Engineer: This site on a TIM barrel protein from Phaeobacter italicus mixes strand backbone, nonpolar side chains and charges of both signs. How does a small binder cover such a surface while making up for the water it displaces from the polar groups?

The target sequence is: GDQGLPIQQMAHVAPGMWLRARDTLHCICDMAEEEGVTFTLENLNLREHPGCPFNSTVDVLSLVAAVDRPQLRINLDLYHTQIGEGDVIRHAKACQPWIGEVQVADNPGRCEPGTGEMNWPMIARALADMGYDRPVGMEAFAKKQAGRCSGSLPRGIHSIALFSERPIQ

The starting design, a 79-residue minibinder, is: MSKFPLIIVRLPLPGGKVIEVRYEDVTFEFDDEPKEIEVELEDDEDEEVIEVDLSDLDEEIREDILDVLETLLEIFSVD

Computed backbone of the complex, before any changes:
Amino acid sequence: GDQGLPIQQMAHVAPGMWLRARDTLHCICDMAEEEGVTFTLENLNLREHPGCPFNSTVDVLSLVAAVDRPQLRINLDLYHTQIGEGDVIRHAKACQPWIGEVQVADNPGRCEPGTGEMNWPMIARALADMGYDRPVGMEAFAKKQAGRCSGSLPRGIHSIALFSERPIQ
Amino acid sequence: MSKFPLIIVRLPLPGGKVIEVRYEDVTFEFDDEPKEIEVELEDDEDEEVIEVDLSDLDEEIREDILDVLETLLEIFSVD
Repeated sequence: GDQGLPIQQMAHVAPGMWLRARDTLHCICDMAEEEGVTFTLENLNLREHPGCPFNSTVDVLSLVAAVDRPQLRINLDLYHTQIGEGDVIRHAKACQPWIGEVQVADNPGRCEPGTGEMNWPMIARALADMGYDRPVGMEAFAKKQAGRCSGSLPRGIHSIALFSERPIQ
Repeated sequence: MSKFPLIIVRLPLPGGKVIEVRYEDVTFEFDDEPKEIEVELEDDEDEEVIEVDLSDLDEEIREDILDVLETLLEIFSVD
């Protein structure tokens, strides 16, 4: 990459790391069940988060499906999906049973949908067609008022987070 | 077509704060000051959350929020 040495991504995850992640997530689900909350895992992309294990949409889906607990859902960030994997609508459909929240932003620039190259009208239609009925979130910059749309973001927007999910009702 | 039931927008503000705006879809009734908006400020350093009224925000910030919400509602109100 741009570091001089082509040690590109450290996305390889050893088998032991998968087992430890699964066990840890089960423990977190036990706590979440007792507290009556749900938490989510967010997919990322290796361009902005080099070396992050379990960053892809496919990896997050694999973990969440392997744990298979109602307390664990996917925070499906389609901005990251587009950067790291593409094929955004197919990934959203594959994740459908496990989606807790969908995050939207456009690339380039990570500003609101419609400001970049992603086909948000067709993505929104696909979400509606698959019966998606959970929150739609946007963690991004407002293009009109940010002065410039850059890849830098406030702390906390691009971390994997363990949130209590508020009940919609 | 129906709207999605909840839209959550998080925008960075000067000073390391993040504003979170929640909009719940109850009808197709939308005005200059949407009535189903909850606004909270989150401080990065202490994760302090303060609920504020939309009218108490700086006018420029308020317009940013309303513009973004309008855009999201247009895109995600699929016919």

Analyst: It begins with two main elements. Its first strand forms backbone hydrogen bonds with the target's Val136, Met138 and Ala140, while its helix lies against target residues including Pro113, Trp120 and Met138. All structures and binding outcomes here are computed by a structure prediction model rather than measured.

Engineer: What happens with E40F, in the binder's third strand?

Analyst: It is predicted to boost binding by a large margin, and this design becomes the incumbent. Neither Glu40 nor Phe40 keeps up any contact with the target, so the interface doesn't explain the gain. Replacing a charge with an aromatic residue suited to strands might stabilize the binder's fold, but that is an inference.

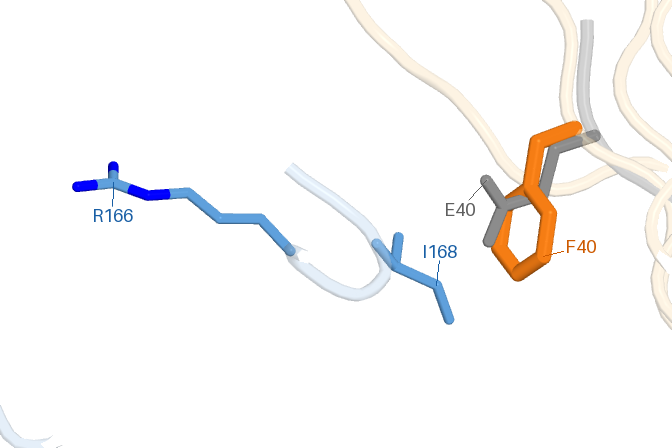
E40F is shown with the target's Arg166 and Ile168, with the old side chain in gray, the new one in orange and target residues in blue. Dashes in these pictures mark polar contacts in a single prediction; some don't hold up in repeat predictions, and the text doesn't count them.

Engineer: With Phe40 in place, how does V9M fare in the first strand?

Analyst: It outperforms the incumbent in silico and is carried forward. Valine and methionine both just graze the target's Met138, and the differences lie elsewhere. The binder's Pro14 now meets Arg148, and its Asp64 rests against Lys144 and hydrogen bonds to Gln145, while contacts with the target's Phe141, Ala142 and Arg125 drop away. The longer side chain may shift how the binder sits.

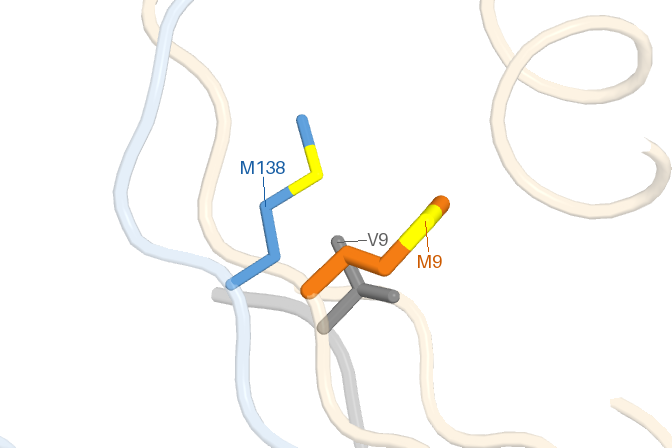
V9M is shown beside the target's Met138.

Engineer: And D64Q, in the binder's helix?

Analyst: That edit is predicted to diminish binding. Gln64 keeps the hydrogen bond to the target's Gln145 but loses aspartate's contact with Lys144, and the binder's Pro14 parts from Arg148. Glutamine is both longer and uncharged, and either difference could matter beside a lysine.

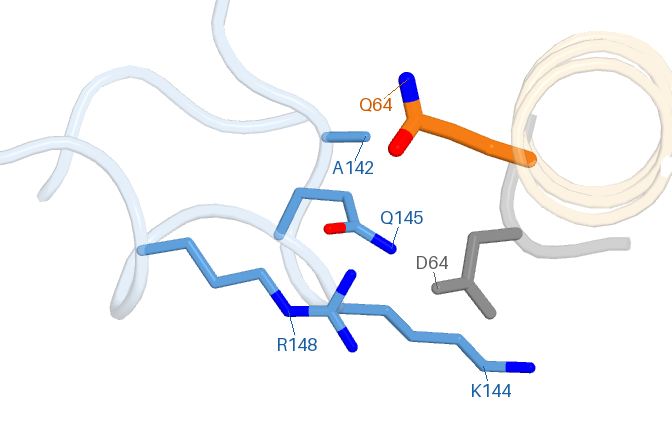
D64Q is shown with the target's Ala142, Lys144, Gln145 and Arg148.

Engineer: What about E24D, in the second strand?

Analyst: Predicted binding is essentially unchanged, so the incumbent stays. The edit shortens an acidic side chain that has no lasting hold on the target in either form. A new contact between the binder's Glu47 and the target's Arg155 brings no evident benefit.

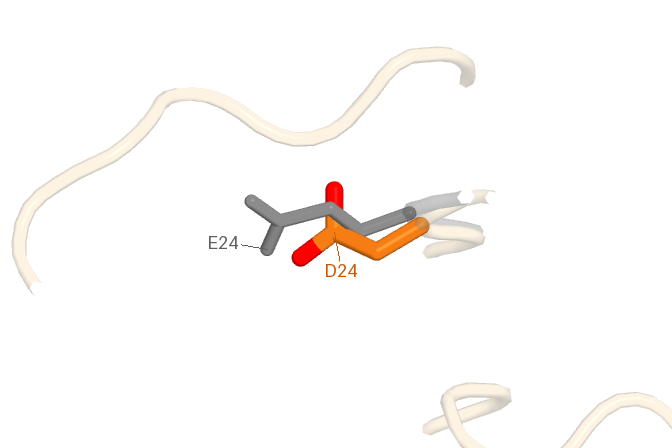
E24D is shown with no target residue close enough to be drawn.

Engineer: How does I8M compare, back in the first strand?

Analyst: It underperforms in silico. Met8 makes the same backbone hydrogen bonds to the target's Val136 and Met138 as Ile8, so the contacts don't account for the drop. Isoleucine branches at its beta carbon, which favors an extended backbone, and flexible methionine may support the paired strand less well.

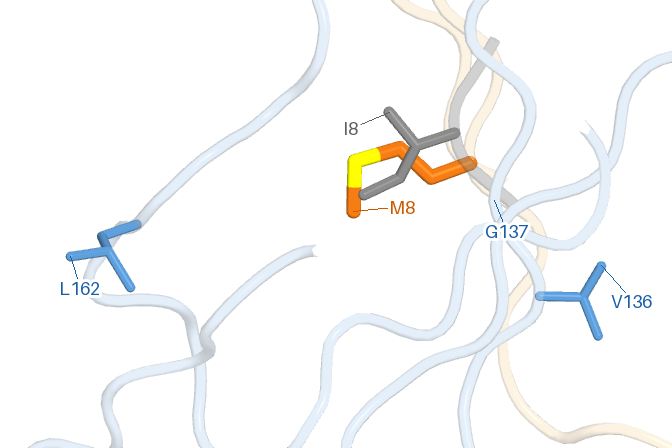
I8M is shown with the target's Val136, Gly137 and Leu162.

Engineer: What does T71I do in the helix?

Analyst: The design is level with the incumbent in silico, and the edit isn't kept. Thr71 only brushes the target's Pro113, and Ile71 brushes both Pro113 and Glu112. Such glancing contact probably buries too little surface to reward a more hydrophobic side chain.

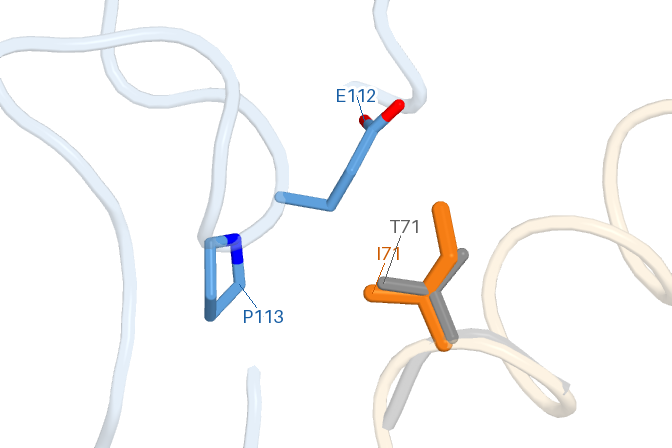
T71I is shown with the target's Glu112 and Pro113.

Engineer: And V68K, about a helical turn earlier?

Analyst: Binding is predicted to diminish. Val68 nestles among the target's Glu112, Met138 and Ala142. Lys68 adds a salt bridge to Glu112 but gives up Ala142. Elsewhere, the binder's Asp64 shifts from Lys144 to Lys143, and both Pro14 and Glu60 lose the target's Arg148. The long side chain seems to disturb the surrounding fit by more than its salt bridge repays.

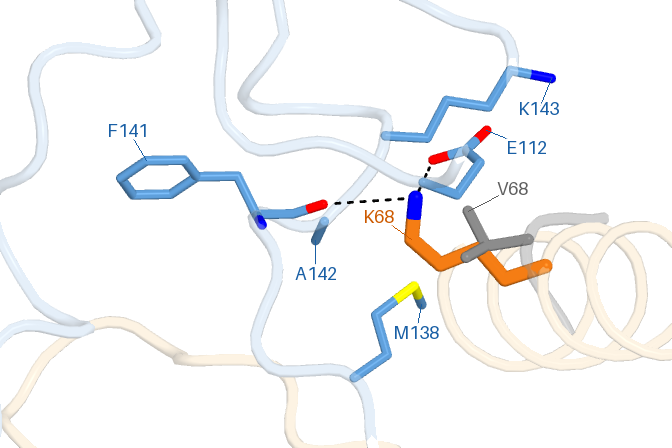
V68K is shown with the target's Glu112, Met138, Phe141, Ala142 and Lys143.

Engineer: What comes of L11H, in the first strand?

Analyst: It underperforms the incumbent in silico by a wide margin. Leu11 lightly touches the target's Met138, Ala140, Phe141 and Ala142, whereas His11 presses more firmly on the last two. Closer contact can still be poor chemistry: these side chains are nonpolar, and the histidine ring may lose its water without finding hydrogen bond partners.

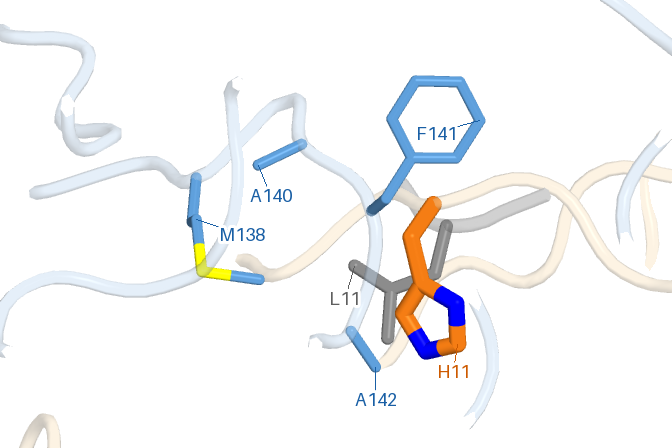
L11H is shown with the target's Met138, Ala140, Phe141 and Ala142.

Engineer: How about E60W, in the helix?

Analyst: This edit is predicted to diminish binding. Glu60 forms a salt bridge with the target's Arg148. Trp60 leans on Gln145 instead, and the binder's Pro14 also loses Arg148. A large ring against a polar side chain appears to be a poor substitute for paired charges.

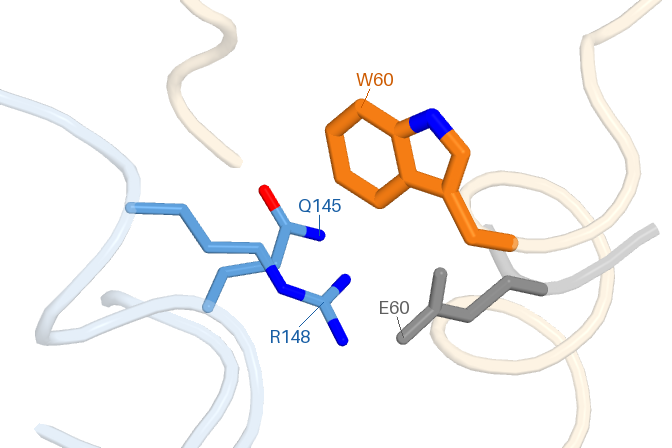
E60W is shown with the target's Gln145 and Arg148.

Engineer: Returning to binder position 68, what does V68L give?

Analyst: The leucine design underperforms in silico. It keeps the target's Glu112 and Met138 but loses Ala142, as lysine does. Once more, the binder's Pro14 leaves Arg148 and its Asp64 leaves Lys144. Since a charged and a nonpolar replacement share these losses, the likely problem is size or shape, with compact valine letting the helix seat better.

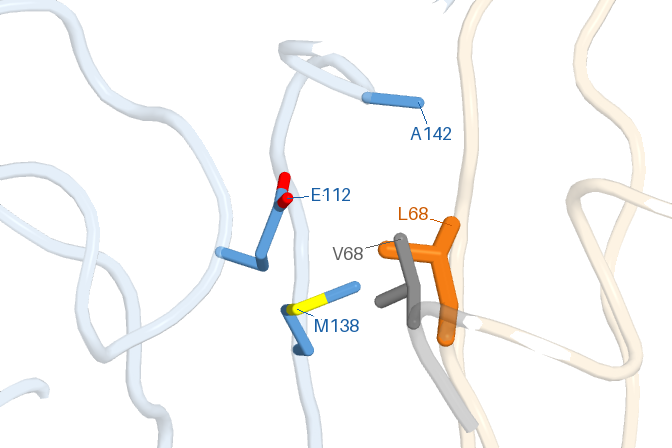
V68L is shown with the target's Glu112, Met138 and Ala142.

Engineer: And D64E, at the helix position that earlier took glutamine?

Analyst: Glutamate is predicted to diminish binding as well. Glu64 touches the target's Ala142 and Gln145, but lacks aspartate's hydrogen bond to Gln145 and its contact with Lys144. The charge is preserved here, and glutamine and glutamate are each one carbon longer than aspartate, so reach looks like the common difficulty.

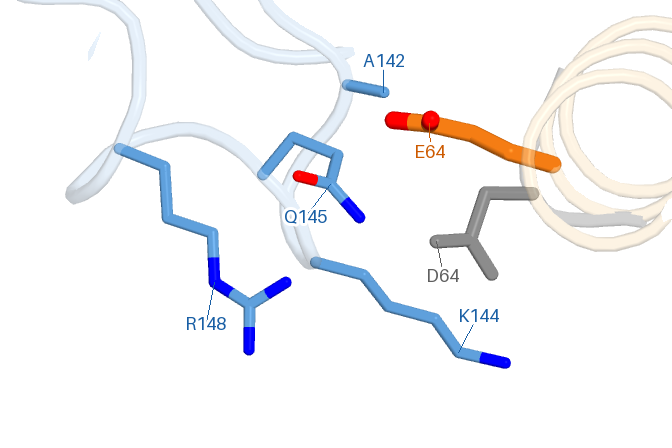
D64E is shown with the target's Ala142, Lys144, Gln145 and Arg148.

Engineer: What is the result of L6V, in the loop leading into the first strand?

Analyst: It is predicted to boost binding, and the incumbent now carries Val6 along with Met9 and Phe40. Both leucine and valine lie against the target's Pro135 and hydrogen bond through the backbone to Val136, so the contacts offer no explanation. Valine's beta branch may favor the extended shape needed where the strands begin to pair.

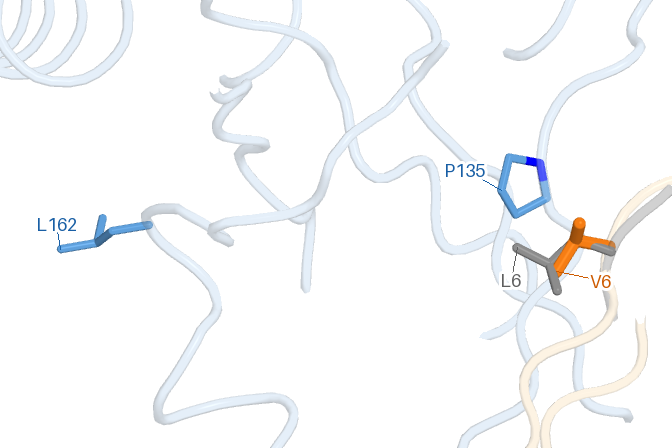
L6V is shown with the target's Pro135 and Leu162.

Engineer: How does L72M do in the helix?

Analyst: It makes no clear difference to predicted binding, so Leu72 stays. Met72 retains leucine's contacts with the target's Pro113 and Met138 and also reaches Val104. The binder's first strand gains some contacts, though its Pro12 loses Cys149. This nonpolar patch seems to accept either side chain.

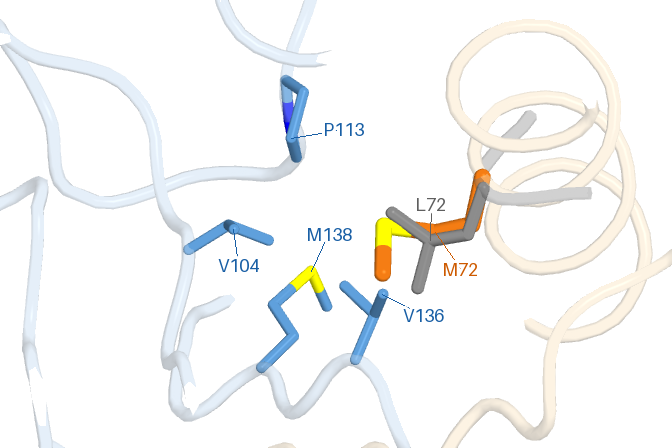
L72M is shown with the target's Val104, Pro113, Val136 and Met138.

Engineer: What about V6I, in the loop before the first strand?

Analyst: It matches the incumbent in silico, and Val6 is retained. Ile6 keeps the contact with the target's Pro135 and the backbone bond to Val136. Isoleucine has leucine's size but valine's branching, which supports the idea that branching is what helps here.

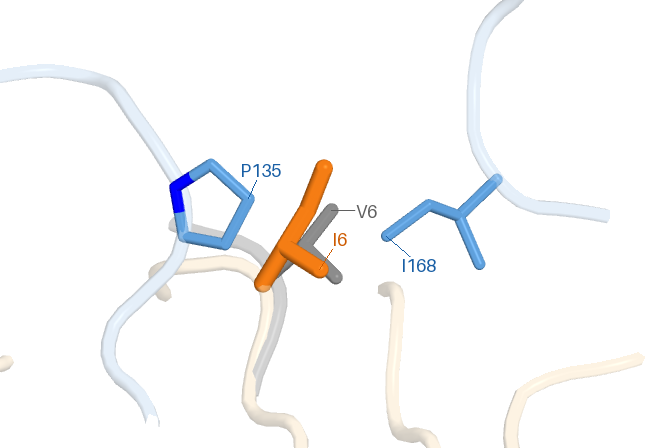
V6I is shown with the target's Pro135 and Ile168.

Engineer: And P14G, in the loop after the first strand?

Analyst: The glycine design underperforms in silico. Pro14 sits against the target's Arg148 and Cys149, while Gly14 holds on to neither, and the binder's Pro12 loses Cys149 too. Removing the ring takes away contact surface and probably loosens the loop.

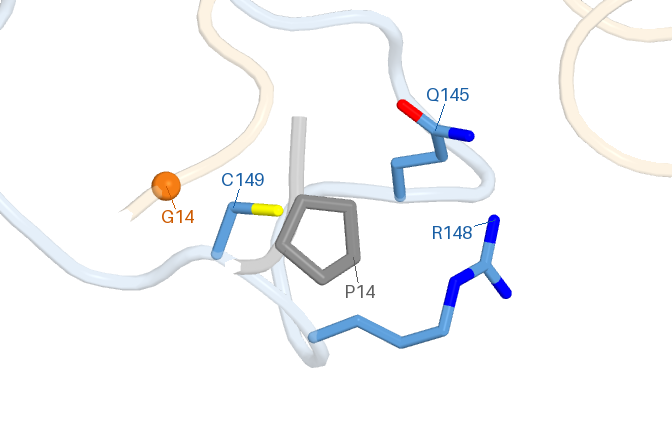
P14G is shown with the target's Gln145, Arg148 and Cys149.

Engineer: Which design comes out best overall?

Analyst: The one carrying L6V+V9M+E40F. It far outperforms the starting design in silico, and its interface is predicted with confidence.

Its sequence is: MSKFPVIIMRLPLPGGKVIEVRYEDVTFEFDDEPKEIEVFLEDDEDEEVIEVDLSDLDEEIREDILDVLETLLEIFSVD

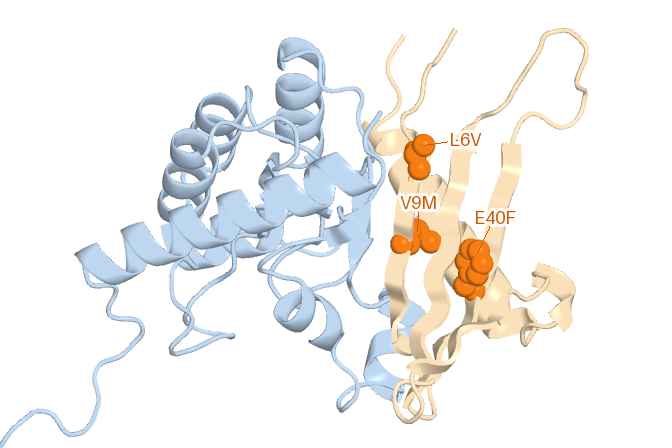
The whole final complex is shown with the target in pale blue, the binder in pale orange and the side chains that differ from the start as orange spheres.

Engineer: So what does this target want from a binder?

Analyst: The predictions favor a strand paired with the target's Val136, Met138 and Ala140 through the backbone of binder residues 6, 8 and 10. They prefer valine or isoleucine at 6, isoleucine over methionine at 8, and leucine over histidine at 11. The binder's Arg10 pairs with Glu139, while its Pro12 and Pro14 cover the target's surface around Phe141, Arg148, Cys149 and Pro154. Met9 and Phe40 also help, apparently indirectly.

On the binder's helix, the predictions favor compact valine at 68 and leucine or methionine at 72. Ile75 and Phe76, never varied, extend this nonpolar face to the target's Trp120. The polar end needs well-placed acids: the binder's Glu60 for Arg148, its short Asp64 for Lys144 and Gln145, and its Asp67, also never varied, for Lys144.

The predictions argue against longer side chains at binder positions 64 and 68, histidine at 11, glycine at 14, and trading the acid at 60 for a bulky ring. At this site, a new contact is worth little if it costs the fit around it.